# Exploring a nanobody against the lactose-specific PTS EIIA component

The target is the PTS system lactose-specific EIIA component from Enterococcaceae.

Target sequence: MSIEEISFNLISLGGESFSVMMEALDYSEKGDIKKQQELMNEAEKLMNKAHNFQTKLLTNEAQGNKNEINVLLIHAQDTLMNTILAATLIKKMCRMNERLLKLEGEE

Starting nanobody, numbered sequentially along its chain: QVQLVETGGGLVQPGGSLRLSCTASGFTSSLHTATWYRQAPGKQRELVAVIIILIGSINYTDSVRGRFTISRDNTKNMVYLQMNSLKPEDTAVYYCNVNHSDSWGQGTQVTVSS

This is the structural model for those sequences.
């Protein structure tokens, strides 16, 4: 599998995972916990698929093969890192929304 | 039950143009990504173009960059692939997908005669 193919898959899968998590956050704000959790699980599956492509890149370098660095590969790495950060932050935001909704209902 | 219908393929001479259309239905979440793939005889299906809607990211494989344009209609569940400066190596069945679904349409045949 070429560096171009790996990069393309990282961008598409990582980008979709990010977009799905943003939709999950929207449902969290509405109090729809089931839909929020369903979408977060979908985003995790997408991220796992993206991680498999990242692993191929790392394995290729460990075997002594030189990965050509280009703009597409750089974009793939920034997409993956941003998605990992987003997963951490959105999980915390969803927990905060659950607490807020509970406090509003206890009045 | 995602359903995908590709249209717009045909026979064209080298240097010609075609516009492919993809109608997507039956999905319950928002549209997050749209992709075009192609499969030449005896080869594996390959990614051609992707659009990630939330972040506005559009990416192409090197062999089509500058010749193909992926787009969508915001008011419809329609995805397009404008193909210009077609070459014989672009001959393939073209498939769309949305949200990396497990569903596939029948595809649309593009044939660039040499």
């Amino acid at each position: 599998m070429s560096i171009e193919e790996i990069s393309f898959n990282l961008i598409s899968l990582g980008g979709e995972s990010f977009s799905v998590m943003m939709e999950a956050l929207d449902y969290s704000e509405k109090g729809d916990i089931k839909k929020q959790q369903e979408l977060m699980n979908e985003a995790e599956k997408l991220m796992n698929k993206a991680h498999n492509f990242q692993t191929k890149l790392l394995t290729n370098e460990a075997q002594g093969n030189k990965n050509e660095i280009n703009v597409l590969l750089i974009h793939a790495q920034d997409t993956l890192m941003n998605t990992i950060l987003a997963a951490t932050l959105i999980k915390k935001m969803c927990r905060m929304n659950e607490r807020l909704l509970k406090l509003e209902g206890e009045e | 039950q995602v359903q995908l219908v590709e249209t717009g393929g045909g026979l064209v001479q080298p240097g010609g143009s075609l516009r492919l259309s993809c109608t997507a239905s039956g999905f319950t979440s928002s549209l997050h990504t749209a992709t075009w793939y192609r499969q030449a005889p005896g080869k594996q299906r390959e990614l051609v173009a992707v659009i990630i809607i939330l972040i506005g990211s559009i990416n192409y494989t090197d062999s089509v960059r500058g010749r193909f344009t992926i787009s969508r209609d915001n008011t419809k569940n329609m995805v397009y692939l404008q193909m210009n400066s077609l070459k014989p190596e672009d001959t393939a069945v073209y498939y769309c997908n949305v949200n990396h679904s497990d569903s596939w349409g029948q595809g649309t045949q593009v044939t660039v005669s040499s």

All structures and binding effects described here are computed, not measured.

## 1. What happens with isoleucine in place of the nanobody's Val50 and serine in place of Leu54?

The variant ranks far worse than the start. In that design, both residues pack from CDR2 against the target, Val50 on Phe8 and Ser12, and Leu54 on Phe18, Ser19 and Met22. The variant yields no reliable bound structure, so crowding at 50 and lost hydrophobic contact at 54 are only possibilities.

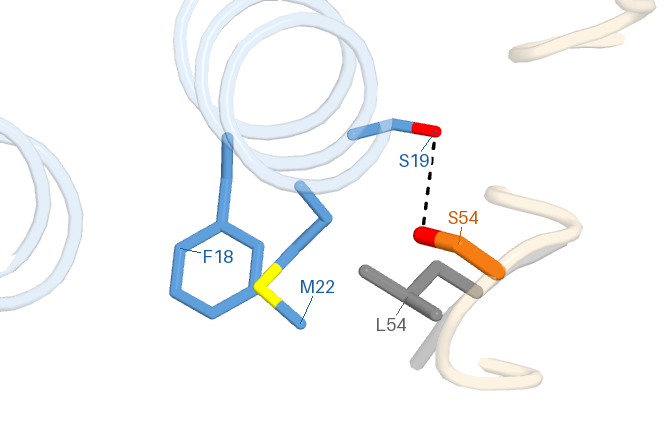
Serine in place of Leu54 near target Phe18, Ser19 and Met22, with the old side chain gray, the new orange and the target blue. These views use one predicted model apiece and draw its polar contacts as dashes; some don't hold up in repeat predictions, and the text doesn't count them.

## 2. What about tyrosine in place of His32 and isoleucine in place of Leu54?

Predicted binding is essentially unchanged. In CDR1, tyrosine keeps histidine's hydrogen bond to target Glu23, loses those to Ser19 and adds packing on Glu16. Isoleucine still meets the target's Ser19 and Met22, but not Phe18. Neither replacement is kept.

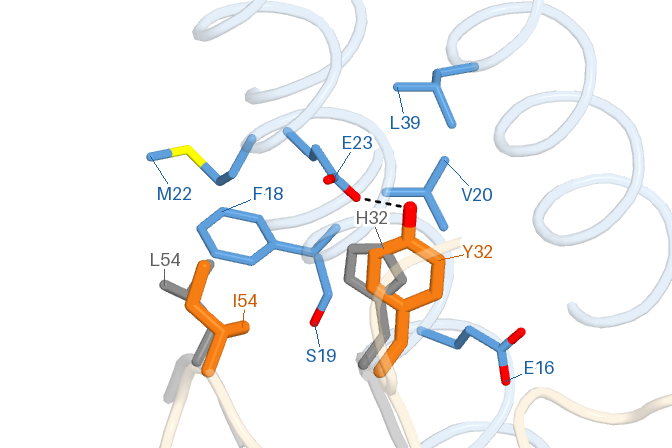
Tyrosine in place of His32 and isoleucine in place of Leu54, near target Ser19, Met22 and Glu23.

## 3. How does the design fare with glutamine in place of Thr33 and glutamate in place of His100?

It ranks worse. Thr33 in CDR1 and His100 in CDR3 both hydrogen-bond to target Glu16. Glutamine bonds instead to that residue's backbone and to Ser12, while glutamate bonds only to Ser12. Placing an acid against Glu16 may be costly, though either replacement could be responsible.

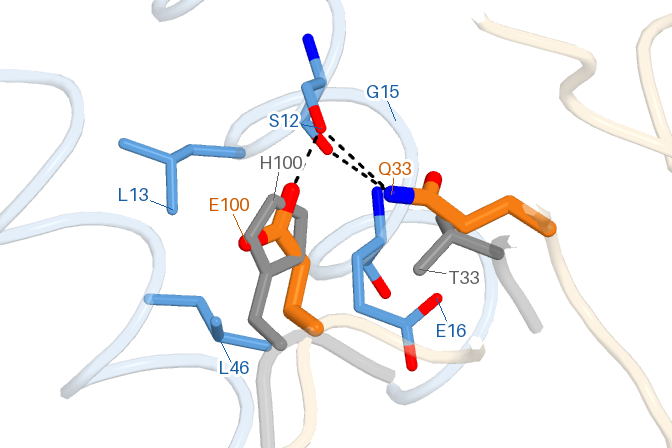
Glutamine in place of Thr33 and glutamate in place of His100, near target Ser12 and Glu16.

## 4. What does valine in place of Leu54 do?

It is predicted to be neutral and is not adopted. The shorter side chain still touches target Ser19 but no longer reaches Phe18 or Met22, suggesting that those contacts contribute little.

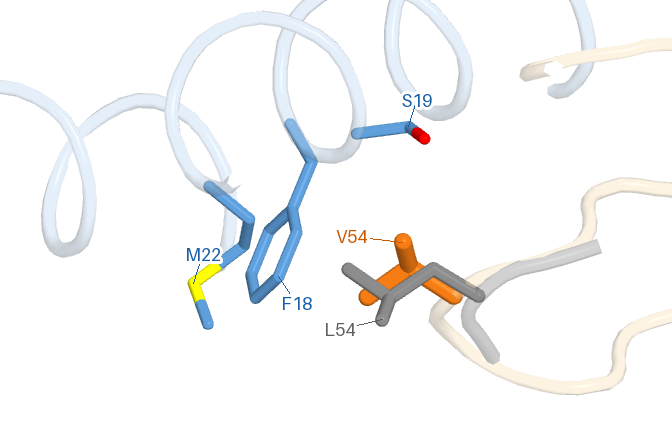
Valine in place of Leu54, near target Phe18, Ser19 and Met22.

## 5. What follows from arginine in place of Asn99?

The modelled interface deteriorates sharply. This CDR3 asparagine only grazes target Glu16. Arginine might seem a natural partner for that acid, but no dependable complex emerges, leaving the cause unclear.

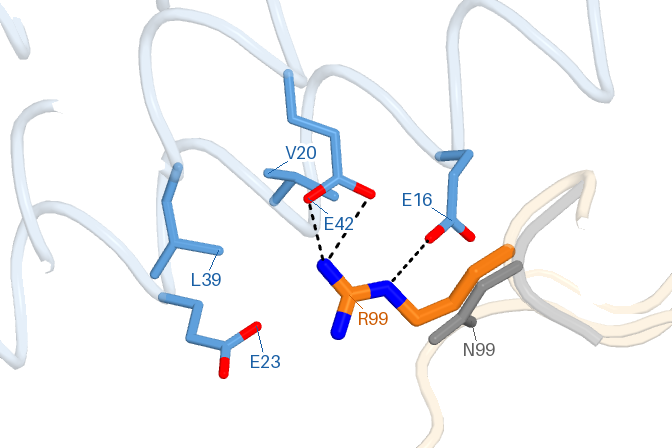
Arginine in place of Asn99, near target Glu16, Val20 and Glu23.

## 6. How do serine in place of His32 and leucine in place of Asn99 perform?

Predicted binding is greatly reduced, and the nanobody cannot be placed with confidence. Serine may be too short to preserve histidine's contacts with target Ser19, Val20 and Glu23. Position 99 may also dislike larger side chains, which would fit the arginine result.

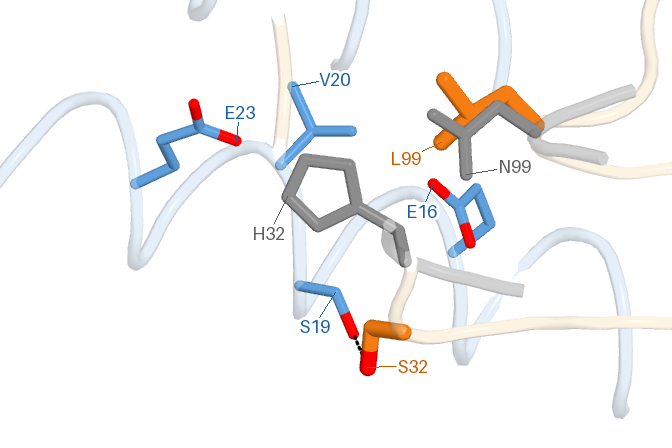
Serine in place of His32 and leucine in place of Asn99, near target Glu16, Ser19 and Glu23.

## 7. Does threonine in place of Ser29 matter?

The variant ranks about level, so serine stays. It lies in CDR1, just brushing target Glu23 and Leu39. Threonine, with its extra methyl group, packs against Leu39 to no evident advantage.

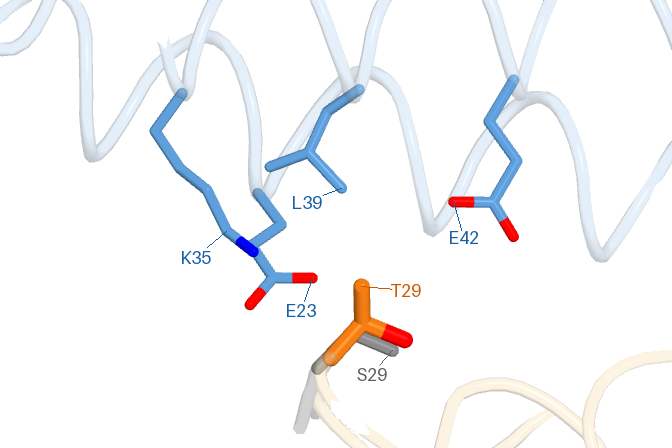
Threonine in place of Ser29, near target Glu23 and Leu39.

## 8. And isoleucine in place of Ser29, with asparagine in place of Ser30?

This pair is expected to hurt badly. Ser30 hydrogen-bonds to target Glu23 in the starting design, and larger residues at either position might disturb that arrangement. Without a trustworthy bound model, this remains conjecture.

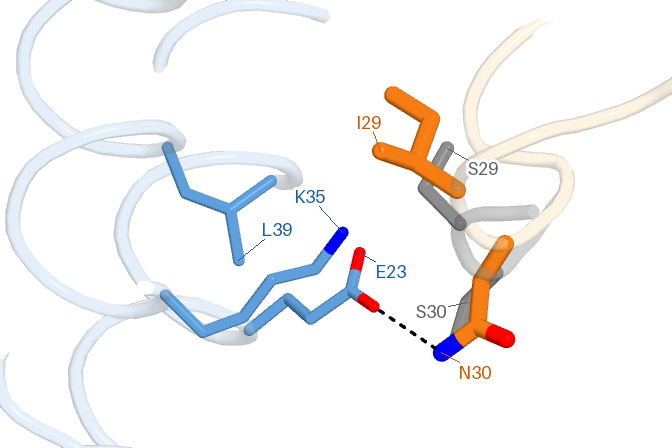
Isoleucine in place of Ser29 and asparagine in place of Ser30, near target Glu23 and Leu39.

## 9. What is the effect of glycine in place of Thr33?

The replacement is predicted to be deleterious. Threonine's hydrogen bond and packing with target Glu16 give way to a faint touch, although the nanobody's Ile52 gains contact with Ser12 and Glu16. Glycine may leave a gap or loosen the loop. The start remains the best design so far.

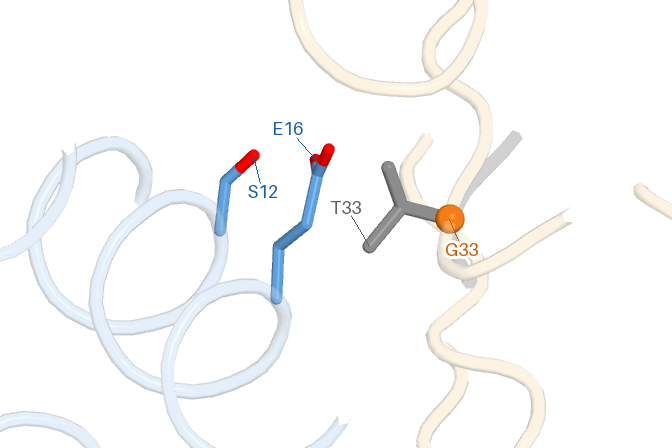
Glycine in place of Thr33, near target Ser12 and Glu16.

## 10. What comes of arginine in place of His32 and aspartate in place of Ser57?

The modelled interface improves, making this the best design so far. Arginine trades histidine's hydrogen bonds for salt bridges with target Glu16, Glu23 and Glu42, an acidic cluster suited to a long, positive side chain. In CDR2, where serine scarcely meets the target, aspartate packs against and hydrogen-bonds to His75. Both replacements carry forward, and their shares of the gain are unknown.

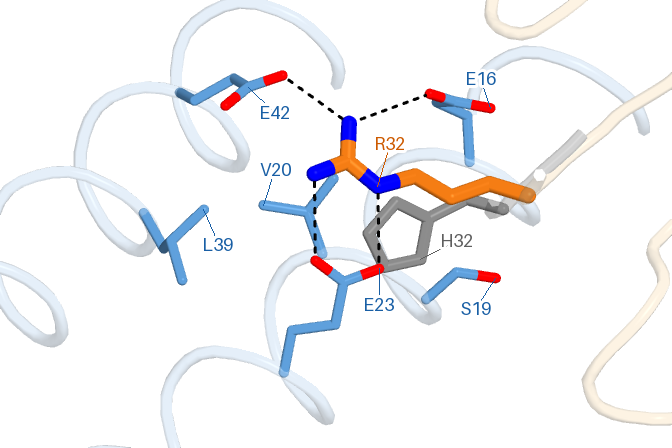
Arginine in place of His32, near target Glu16, Glu23 and Glu42.

## 11. How does tyrosine in place of Arg32 work out alongside aspartate in place of Asn99?

Predicted binding stays about the same, and neither is retained. The salt bridges disappear, though tyrosine packs along the same target helix and hydrogen-bonds to Glu23. Aspartate puts a negative charge near Glu16. The contacts do not explain why this costs so little, but arginine's charge appears dispensable.

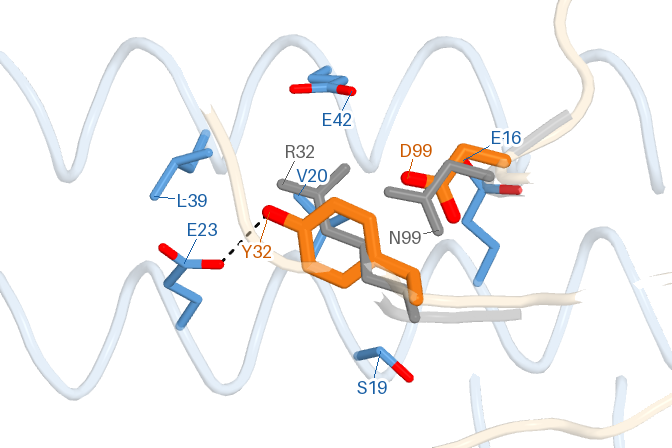
Tyrosine in place of Arg32 and aspartate in place of Asn99, near target Glu16, Glu23 and Glu42.

## 12. What changes with valine in place of Thr33?

The replacement is predicted to be beneficial and joins the best design so far. Valine has nearly threonine's shape, with a methyl where the hydroxyl was. It gives up hydrogen bonding to target Glu16 and packs on both Glu16 and Ser12. Taken with the glycine result, this suggests that filling the space matters more than polarity.

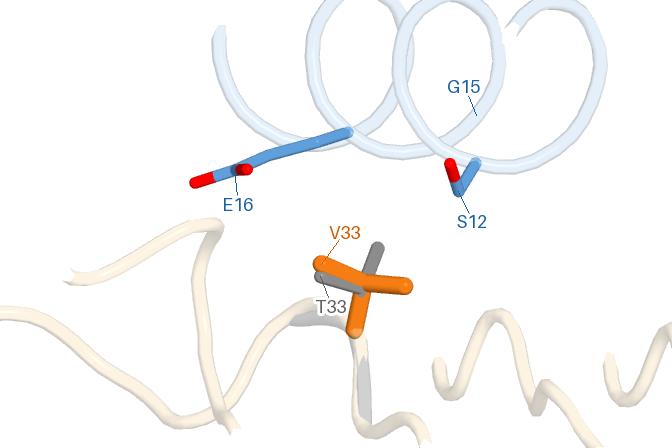
Valine in place of Thr33, near target Ser12, Gly15 and Glu16.

## 13. What results from isoleucine in place of Val50 and glutamine in place of Ile52?

The variant ranks much worse. Position 50 keeps its contacts. Ile52 packs on target Ile11, Ser12 and Gly15, whereas glutamine packs only on Gly15 and hydrogen-bonds to the backbone of the other two. A polar group may suit this surface poorly. However, isoleucine at 50 also appears in variant 1 and could contribute to both losses.

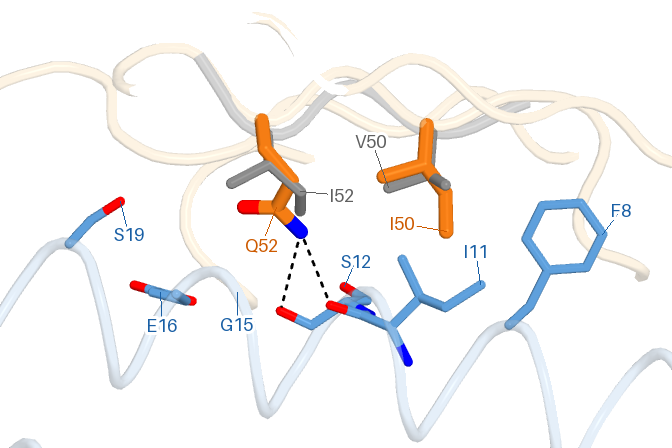
Isoleucine in place of Val50 and glutamine in place of Ile52, near target Phe8, Ile11, Ser12 and Gly15.

## 14. Where do glutamate in place of Asp57 and asparagine in place of His100 lead?

Together they are expected to hurt. The longer acid still engages target His75. Asparagine keeps hydrogen bonds to the target's Ser12 and Glu16 but loses histidine's packing on Glu16. These modest changes do not single out a cause.

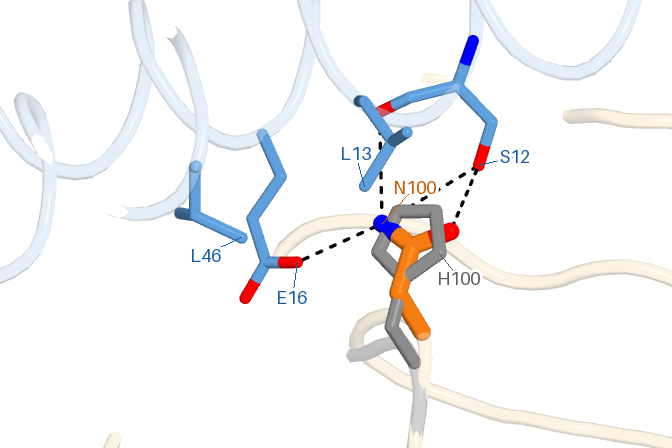
Asparagine in place of His100, near target Ser12, Leu13 and Glu16.

## 15. How about asparagine in place of Val33 and methionine in place of His100?

Predicted binding is reduced. Asparagine restores a hydrogen bond to target Glu16 but loses packing on Ser12. Methionine preserves histidine's packing without its hydrogen bonds, and the nanobody's Ile52 loses contact with Ile11 and Ser12. Either replacement could account for the decline.

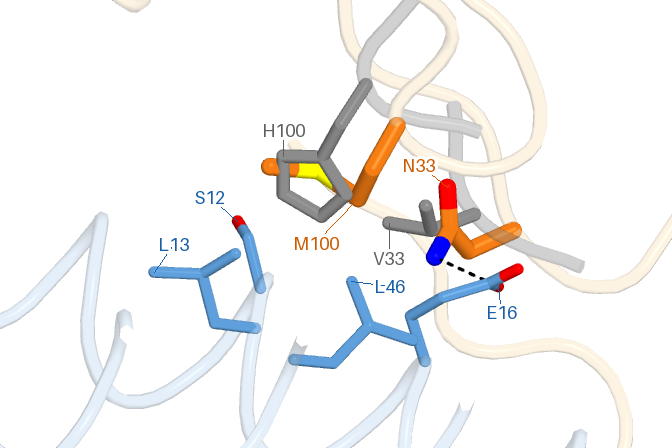
Asparagine in place of Val33 and methionine in place of His100, near target Ser12, Leu13 and Glu16.

## 16. What does asparagine in place of His100 do alone?

It is predicted to be neutral, so histidine stays. Asparagine again hydrogen-bonds to target Ser12 and Glu16 and packs on Ser12 and Leu13. That points to glutamate at 57, alone or in combination, as the liability in variant 14.

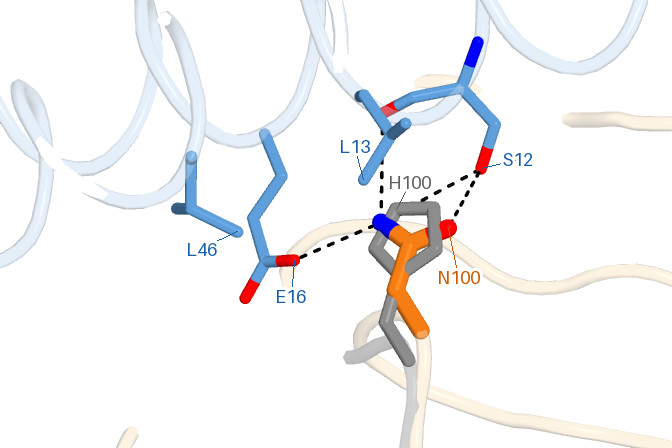
Asparagine in place of His100, near target Ser12, Leu13 and Glu16.

## Which design ranks best overall?

Variant 12, carrying Arg32, Val33 and Asp57, ranks far better than the start, with a moderately confident predicted interface.

Final sequence: QVQLVETGGGLVQPGGSLRLSCTASGFTSSLRVATWYRQAPGKQRELVAVIIILIGDINYTDSVRGRFTISRDNTKNMVYLQMNSLKPEDTAVYYCNVNHSDSWGQGTQVTVSS

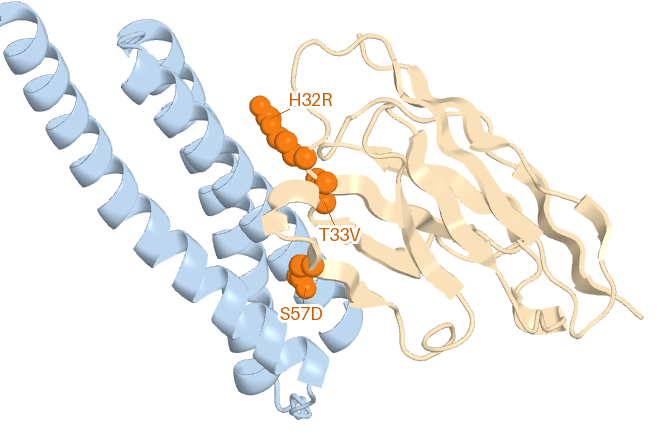
The final complex, with the target pale blue, the nanobody pale orange and side chains that differ from the start as orange spheres.

## What does this target want from a binder?

The predictions favor a binder that follows the target helix from Glu4 to Glu23. The nanobody's Leu47, Val50, Ile52 and Ile55 supply hydrophobic packing around target Phe8, Ile11, Gly15 and Phe18, while position 54 tolerates leucine, isoleucine or valine.

At binder position 33, compact, nonpolar valine is the best-supported choice against target Ser12 and Glu16. Position 32 suits a large side chain that can bond to Glu23, such as arginine or tyrosine, with Ser30 bonding alongside. Position 57 appears to prefer aspartate to glutamate opposite target His75, and position 100 accepts histidine or asparagine as a hydrogen-bond partner for Ser12 and Glu16.

The predictions argue against glycine at binder position 33 and arginine at 99. Isoleucine at 50, polar residues at 52 or 54, and glutamate at 100 also warrant caution, though each appears only in paired replacements.